# Reshaping an antibody around a loop tyrosine of a HEPN domain

Let's begin with a tyrosine. It sat in a short loop between helices of our target, a HEPN domain-containing protein from Streptomycetaceae, and both chains of an antibody Fv gathered around it. Every structure and binding effect here was computed, and none was measured.

The target sequence: MSSFNEVANLRATEVQVLTEAKKTLGAVYLVGYVVECRLKHFLQLNGIPFPRSGREGHNLRGLWQSTGFTKPYGHPSLFIEHWDTELRYRIALPAGVDAEDLLQGGQQLAGWVATRIRQSGSRAGSRRRRQR

The starting antibody: VH: QVQLKESGPGLVAPSQSLSITCTVSGFSLTSNDVHWVRQPPGKGLEWLGIIYVSDDKNYDSALMSRLSISKDNSKSQVFLKMNSLQSTDTAMYYCASESLRTRRGMRYWGQGTLVTVSA VL: DVLMTQTPLSLPVSLGDQASISCRSSQIANPNYGDSYLEWYLQKPGQSPKLLIYKISKRFSGVPDRFSGSGSGTDFTLKISGVEAEDLGVYYCFQGYEEYLTFGGGTQLEIK

A model of the two together, with the target as the first chain:
């Protein structure tokens, strides 16, 4: 079974392919799983329980809440608000929501989480740093 | 028409608490985030915090132990509370809105309310 | 903490000149995503601030073409071609990246 980190990294390469092909909505859908897998990897490394599957396992807001991370400003917060698995059934976003902004937000969020994973690892043995 | 209006106490004694109400109209607090920004007289803008549509909050790190932001969606009001006031908290206090849909910056600003901290 | 340093603090110009205002962040944005939420605001005397530029280079609705933003990484610039009297006031940059939301110190644009 592949680790969450391995799955996230593979999905990130697939997001790149879809982005270059101008398949923005498909890229938005997949980048949500990059974020999900990185959140699950962080929670696993820090011994924090989380839902592994089902509707709650794809609930980015619930996973985010479990990490205790401060919400990033900008398009990352936009991404958390609008992403869910129902995107697999859609050909368009709600009026006024820009797919390229959403994709950028998802990629930024994925990178932000990767940075937090590296910071957690470099403080070996630390379960959770004080957050403010 | 979109409007934000701050209502505060004007004059407050040191060590007391500040409460300011931002009343909004022409948009919903279920579709817009609200920032608080202050400006000491003759000085620059200072970001204080944001309350998101989701009720999540970020605060300026230097002030976070003294700040609290809350809202009441049904009354279209956002609240700023600051404890342990000092003379350096004298400023014009603004609320400003940002659309959740676009995240294109603080589009609408109130006129501000002056709060003076003086014995 | 993130610091935003604006230069110059005061910029005297003649009407019709080009003006250039610099904003520098103390922290490096992630270069792989081109992803600073850098904004520019103008505050005229006695008024609330007004949004001019969002996402580094995008003009807000109704902002004249003479305003342009550029930059990347830690270095950002607002340029005003052909300064008009209505452009006078204090310009602030604002960076919203992660939990770091802060204004620069301001640049006063004024007549020589």
């Amino acid at each position: 079974m592949s680790s969450f980190n391995e799955v996230a990294n593979l999905r990130a390469t697939e997001v790149q392919v879809l982005t270059e092909a101008k398949k923005t909505l498909g890229a938005v859908y997949l980048v949500g799983y990059v974020v999900e897998c990185r959140l699950k990897h962080f929670l696993q490394l820090n011994g924090i329980p989380f839902p592994r599957s089902g509707r709650e396992g794809h609930n980015l807001r619930g996973l985010w809440q479990s990490t205790g991370f401060t919400k990033p400003y900008g398009h990352p917060s936009l991404f958390i608000e609008h992403w869910d698995t129902e995107l697999r059934y859609r050909i368009a976003l709600p009026a006024g929501v820009d797919a390229e902004d959403l994709l950028q937000g998802g990629q930024q969020l994925a990178g932000w989480v990767a940075t937090r994973i590296r910071q957690s690892g470099s403080r070996a043995g630390s379960r959770r740093r004080r957050q403010r | 028409q979109v409007q934000l209006k701050e209502s505060g106490p004007g004059l407050v004694a040191p060590s007391q608490s500040l409460s300011i109400t931002c009343t909004v109209s022409g948009f919903s607090l279920t579709s817009n985030d609200v920032h608080w920004v202050r400006q000491p007289p003759g000085k620059g803008l200072e970001w204080l915090g944001i309350i998101y549509v989701s009720d999540d909050k970020n605060y300026d790190s230097a002030l976070m132990s003294r700040l609290s932001i809350s809202k009441d969606n049904s009354k279209s009001q956002v609240f700023l509370k600051m404890n342990s006031l000092q003379s350096t908290d004298t400023a014009m206090y603004y609320c400003a809105s940002e659309s959740l849909r676009t995240r294109r910056g603080m589009r609408y600003w109130g006129q501000g309310t002056l709060v003076t901290v003086s014995a | 903490d993130v610091l935003m340093t604006q230069t110059p603090l005061s910029l005297p110009v003649s009407l019709g000149d080009q003006a250039s205002i610099s904003c520098r962040s103390s922290q490096i944005a992630n270069p792989n995503y081109g992803d600073s939420y850098l904004e520019w605001y103008l505050q005229k005397p006695g008024q609330s601030p007004k949004l001019l530029i969002y996402k580094i280079s995008k003009r807000f609705s109704g902002v004249p073409d003479r305003f342009s933003g550029s930059g990347s990484g830690t270095d950002f610039t607002l340029k005003i071609s052909g300064v008009e009297a209505e452009d006078l006031g204090v310009y602030y940059c604002f960076q919203g990246y992660e939990e770091y939301l802060t204004f620069g110190g301001g640049t006063q644009l004024e007549i020589k």

I'll call antibody residues heavy or light, numbered sequentially along each chain; residues without a chain name belong to the target.

Our tyrosine was Y73. Heavy H35, heavy I50, heavy E98 and light L101 lay against it, and heavy E98 also hydrogen-bonded to it. Nearby, CDR-H2 held K71, CDR-H3 reached G74, H75 and E81, and the light chain met the helix bearing Q108 and W112. Each variant was compared with the best design so far, which I'll call the reference.

## Heavy R103Q

In the heavy R103Q variant, the antibody's predicted hold on the target was weaker. This CDR-H3 arginine had stretched along Y73, G74 and H75, hydrogen-bonding to S77 and the G74 backbone. The variant could not be placed reliably, so we can only infer that a shorter polar side chain covered this stretch poorly. The starting design remained the reference.

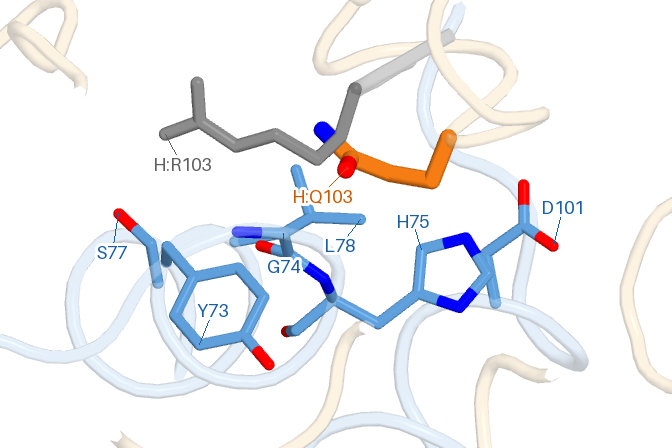
Heavy R103Q, with the old side chain in gray, the new one in orange, and target residues including Y73, G74, H75 and S77 in blue. These views use one predicted model apiece and draw its polar contacts as dashes; the text follows the consensus of the predictions, so the two can differ.

## Light E98F

Next came light E98F, and predicted binding improved. The glutamate, in CDR-L3, had touched and hydrogen-bonded to W112. Phenylalanine kept the position's backbone hydrogen bond with Y73 and nestled among W64, P72, P76, L109 and W112. Notice how hydrophobic those neighbors were: a ring plausibly suited them better than a charge. Light Y97 also gained contact with W112, and this variant became the reference.

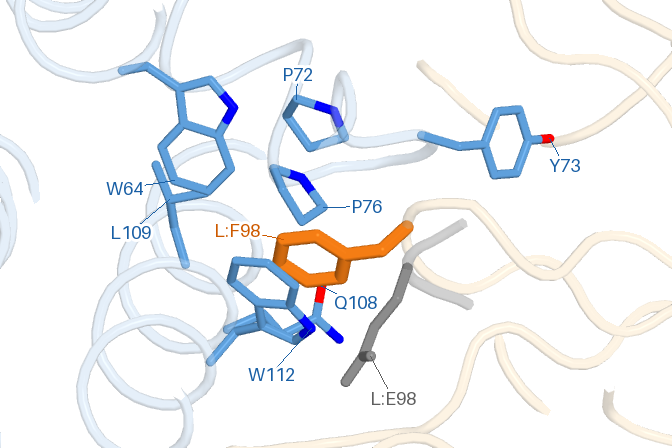
Light E98F among target W64, P72, P76, L109 and W112.

## Heavy D56G + light E99N + light L101M

Carrying heavy D56G + light E99N + light L101M, the antibody formed a far weaker modelled interaction than the reference did. Heavy D56 had made a salt bridge with K71, light E99 another with R116, and light L101 had rested against Y73. No trustworthy arrangement emerged for the variant. Removing both charges while altering the surroundings of Y73 may have been too much, but the blame could not be divided. The set was dropped.

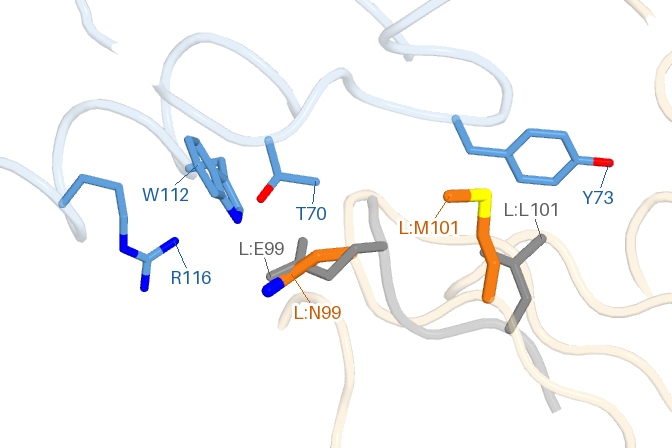
Light E99N and light L101M beside target T70, Y73, W112 and R116.

## Heavy H35V + light N32D + light G96V

With heavy H35V + light N32D + light G96V, the computed hold was much weaker. Heavy H35 had supported Y73, while light G96 grazed that ring and light N32 grazed R118. The new contacts were uncertain. The valines might have opened a gap on one side of Y73 and crowded another, though neither was tested alone. The reference stood.

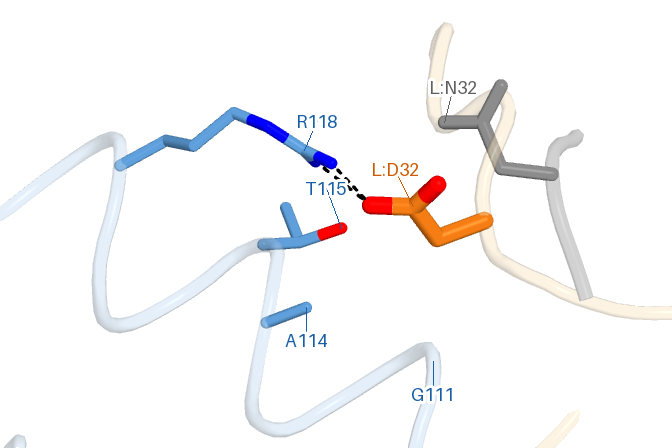
Light N32D near target G111, A114, T115 and R118.

## Heavy N58F

For heavy N58F, predicted binding worsened sharply. The asparagine, in CDR-H2, had hydrogen-bonded to the K71 backbone. A phenyl ring cannot make that bond and needs more room; either could have mattered, but there was no dependable structure to check. The asparagine stayed.

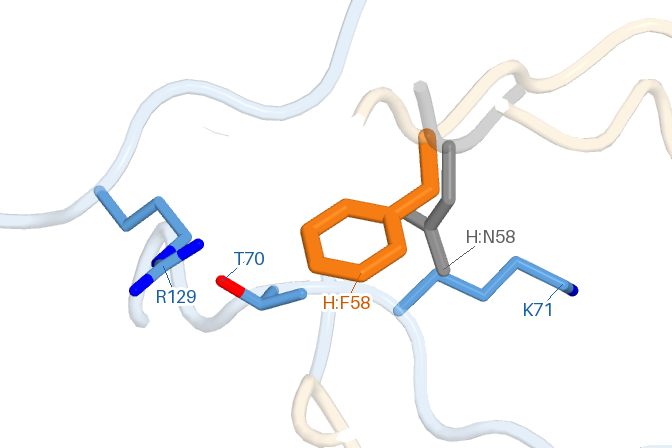
Heavy N58F with target T70, K71 and R129.

## Heavy I50P

Carrying heavy I50P, the antibody was predicted to bind far more weakly than the reference. The isoleucine had pressed against Y73, and the variant's position on the target was unresolved. Proline restricts the backbone and lacks an amide hydrogen, so it may have distorted CDR-H2 as well as removing support for the tyrosine. It was not kept.

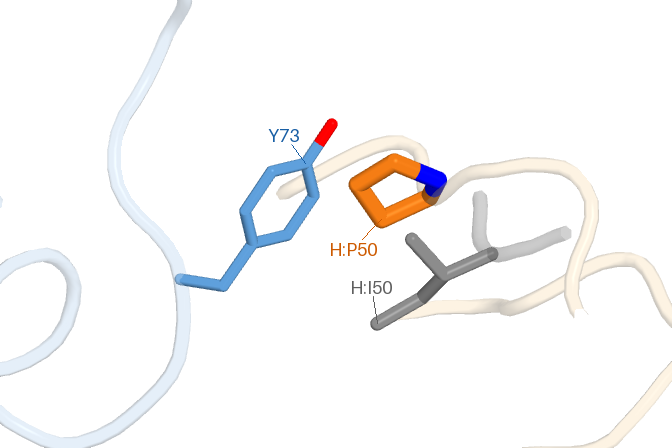
Heavy I50P next to target Y73.

## Light Y97T

In the light Y97T variant, the modelled hold was essentially unchanged. The CDR-L3 tyrosine had leaned on W112, whereas threonine only brushed Y73. Elsewhere, light Y33 gained hydrogen bonds to Q108, G111 and T115, while heavy Y52 left Y73 and heavy R103 left H75. Gains and losses perhaps cancelled, and the reference kept its tyrosine.

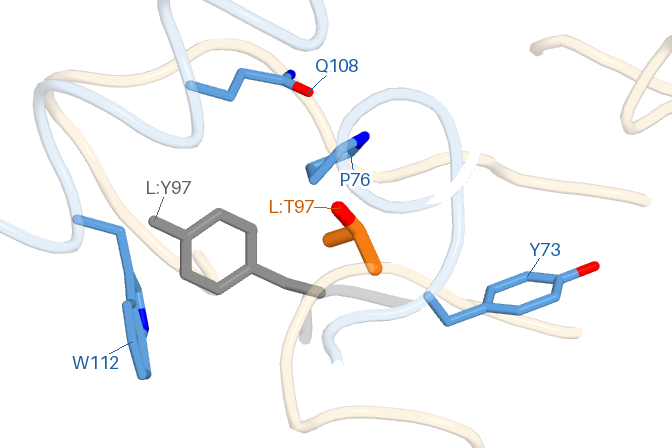
Light Y97T with target Y73, P76, Q108 and W112.

## Light E99D

As for light E99D, predicted binding held steady. Aspartate preserved the charge and the contact with T70, but the shorter side chain no longer formed the salt bridge with R116. That suggested the bridge contributed little here. The reference did not change.

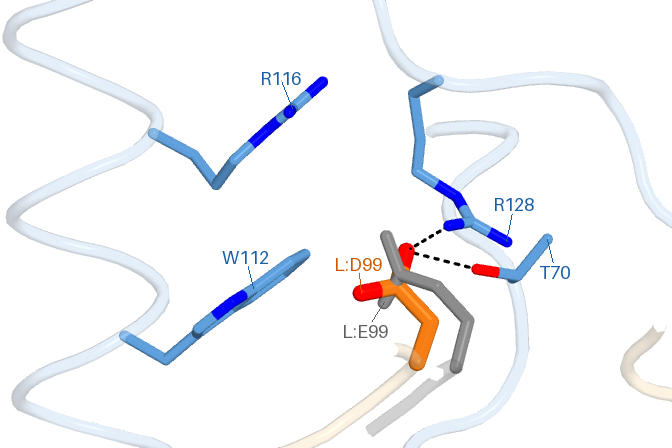
Light E99D near target T70, W112 and R116.

## Light K55F

Carrying light K55F, the antibody roughly matched the reference in computed binding. The CDR-L2 lysine had touched H75 and paired with D101; phenylalanine retained only the H75 contact. Charges give up favorable interactions with water when they pair, which may be why losing this salt bridge cost so little. The lysine was retained.

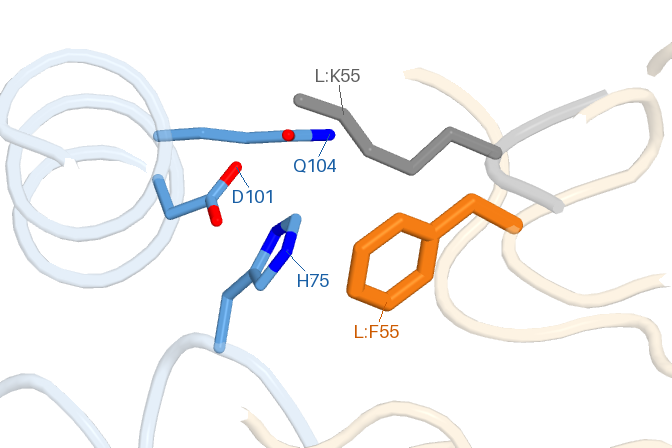
Light K55F beside target H75, D101 and Q104.

## Heavy L100Y

In the heavy L100Y variant, the predicted hold was stronger. This CDR-H3 leucine had lain against L78. Tyrosine lay against E81 instead, and neighboring heavy R101 gained contact with H82, although heavy Y52 lost Y73 and heavy R103 lost H75. A longer aromatic side chain with a polar tip plausibly suited this partly charged helix surface. The variant became the new reference.

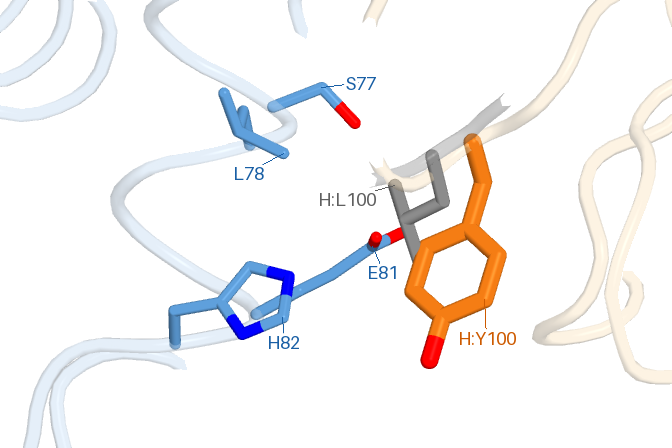
Heavy L100Y alongside target S77, L78, E81 and H82.

## Heavy Y100I + light F98L + light Y100I

With heavy Y100I + light F98L + light Y100I, computed binding worsened. Heavy I100 gave up E81 and merely skimmed L78 and H82. Light L98 kept P72, P76, W112 and the backbone bond with Y73, but no longer reached Q108 or L109. Light position 100 had no lasting contact before or after. Smaller side chains probably filled the two contact sites less well, though their effects were not separated. None was carried forward.

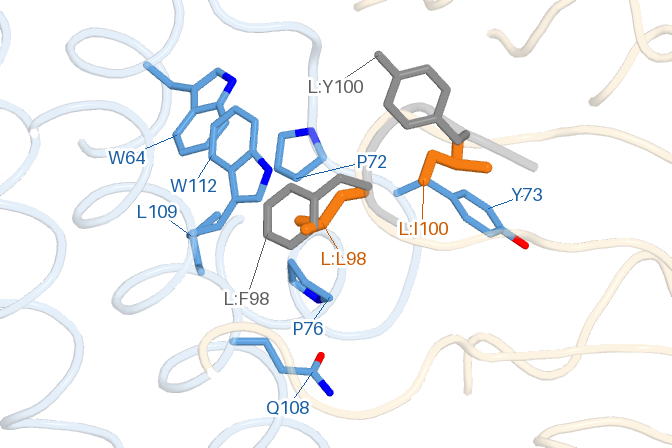
Light F98L and light Y100I with target P72, P76, Q108, L109 and W112.

## Light D35S

Carrying light D35S, the antibody formed a predicted interaction about equal to the reference's. The backbone of this CDR-L1 aspartate had hydrogen-bonded to Q104 and Q108, while serine made no persistent contact. Among other shifts, light Y33 traded Q107 for W112, and heavy R101 bonded to the A95 backbone, perhaps compensating. The aspartate remained.

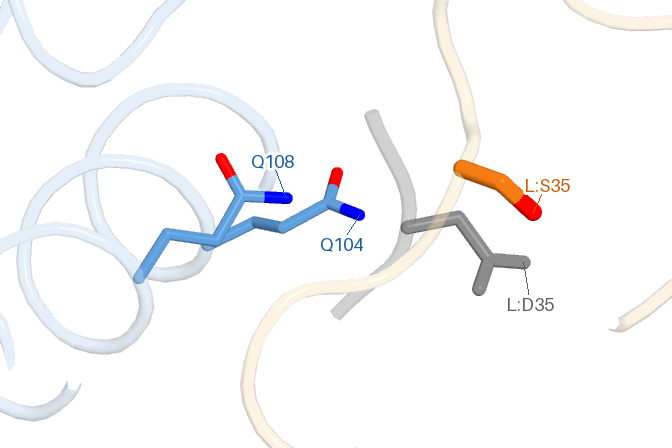
Light D35S near target Q104 and Q108.

## Heavy Y52F + heavy N58R + heavy T102V

In the heavy Y52F + heavy N58R + heavy T102V variant, the modelled hold was weaker. The local contacts did not explain it: heavy F52 still met K71, heavy R58 kept the bond to the K71 backbone while adding packing against T70 and K71, and heavy V102 settled onto target G96. Across the interface, however, light F98 lost Q108 and its backbone bond with Y73, and light Y33 lost Q107. The cost may therefore have been indirect. The set was discarded.

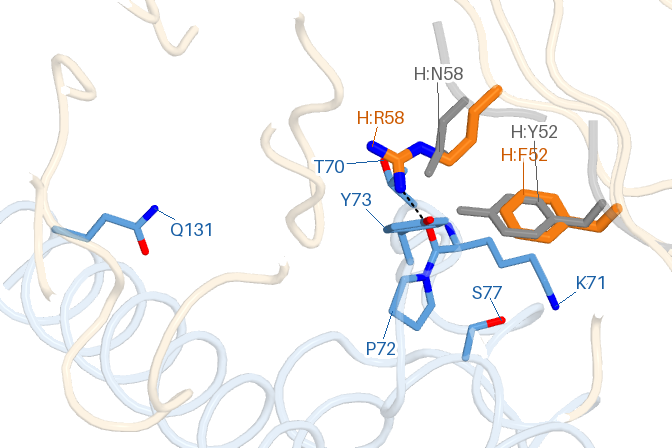
Heavy Y52F and heavy N58R beside target T70, K71, P72 and Y73.

## Light F98E

Then came light F98E, and predicted binding worsened greatly. Glutamate kept the backbone bond with Y73, hydrogen-bonded to W112 and formed a salt bridge with R116, but abandoned P72, P76, Q108 and L109. Heavy D56 also ended up near the like charge of E81. Together with the earlier mutation in the opposite direction, this suggested that polar bonds could not replace hydrophobic packing here. Phenylalanine stayed.

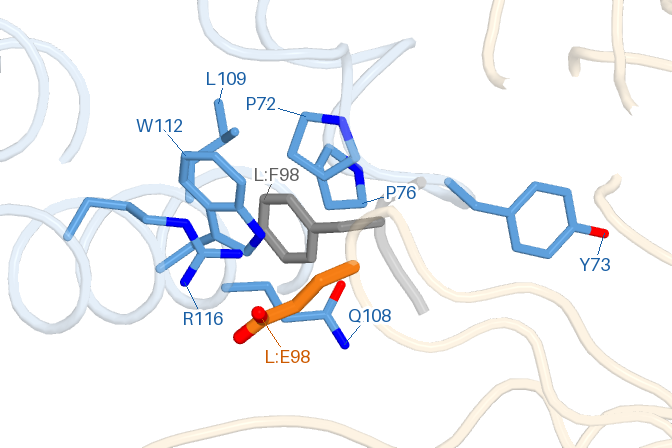
Light F98E among target P72, P76, L109, W112 and R116.

## Heavy R103L + light S36T + light Y37T

Carrying heavy R103L + light S36T + light Y37T, the antibody formed a stronger computed interaction than the reference did. Heavy R103 had touched G74 and hydrogen-bonded to S77; leucine lost that bond but lay against G74, H75, L78 and D101. Light T37 kept Y73 while giving up G74 and H75, and light position 36 still only grazed Q108. Heavy R101 also gained a salt bridge with E81.

Perhaps the smaller light T37 let leucine settle beside H75, offering nonpolar packing that the earlier glutamine could not. No variant isolated these mutations, so they shared the credit and entered the reference together.

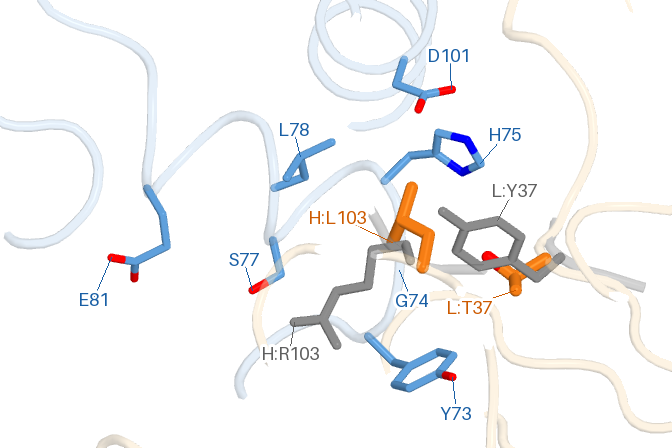
Heavy R103L and light Y37T with target Y73, G74, H75, L78 and D101.

## Light P31D

In the light P31D variant, the predicted hold was about the same. The CDR-L1 proline had made no sustained contact, and aspartate came only fleetingly against G111 and W112. Heavy R101 picked up L78, without evident benefit. The mutated position seemed peripheral, and the reference stood.

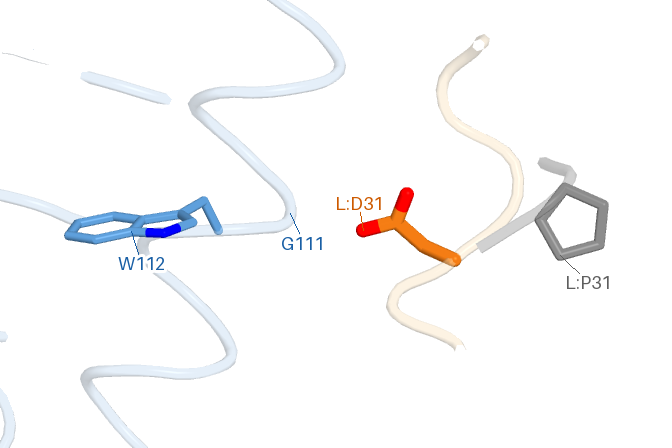
Light P31D near target G111 and W112, with the old antibody laid onto the new pose.

## The resulting antibody

The best design therefore carried heavy L100Y + heavy R103L + light S36T + light Y37T + light E98F. It was predicted to bind far better than the starting antibody, and its interface was modelled with confidence.

Its sequence: VH: QVQLKESGPGLVAPSQSLSITCTVSGFSLTSNDVHWVRQPPGKGLEWLGIIYVSDDKNYDSALMSRLSISKDNSKSQVFLKMNSLQSTDTAMYYCASESYRTLRGMRYWGQGTLVTVSA VL: DVLMTQTPLSLPVSLGDQASISCRSSQIANPNYGDTTLEWYLQKPGQSPKLLIYKISKRFSGVPDRFSGSGSGTDFTLKISGVEAEDLGVYYCFQGYFEYLTFGGGTQLEIK

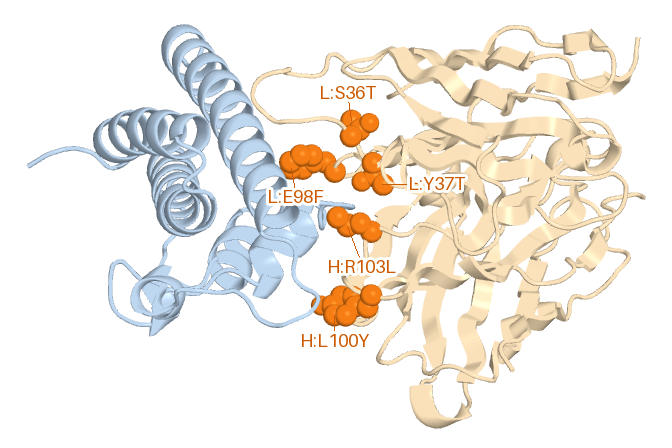
The whole final complex, with the target in pale blue, the antibody in pale orange, and side chains that differ from the start as orange spheres.

## What this target wanted

So what did the predictions favor? The clearest preference was for a large hydrophobic ring at light 98, filling the patch of W64, P72, P76, L109 and W112 while its backbone bonded to Y73. In CDR-H3, they favored tyrosine at heavy 100 facing E81, with heavy R101 beside it on E81 and H82. Leucine at heavy 103 was favored in company with threonines at light 36 and light 37.

They also favored keeping Y73 enclosed by nonpolar heavy I50 and light L101 and hydrogen-bonded to heavy E98, with the small polar heavy N58 holding the K71 backbone. The salt bridges to R116 and D101 each appeared dispensable.

The choices to avoid, by these predictions, were glutamate at light 98, proline at heavy 50, phenylalanine at heavy 58 and glutamine at heavy 103, along with combinations that disturbed heavy H35 or light L101 beside the tyrosine where we began.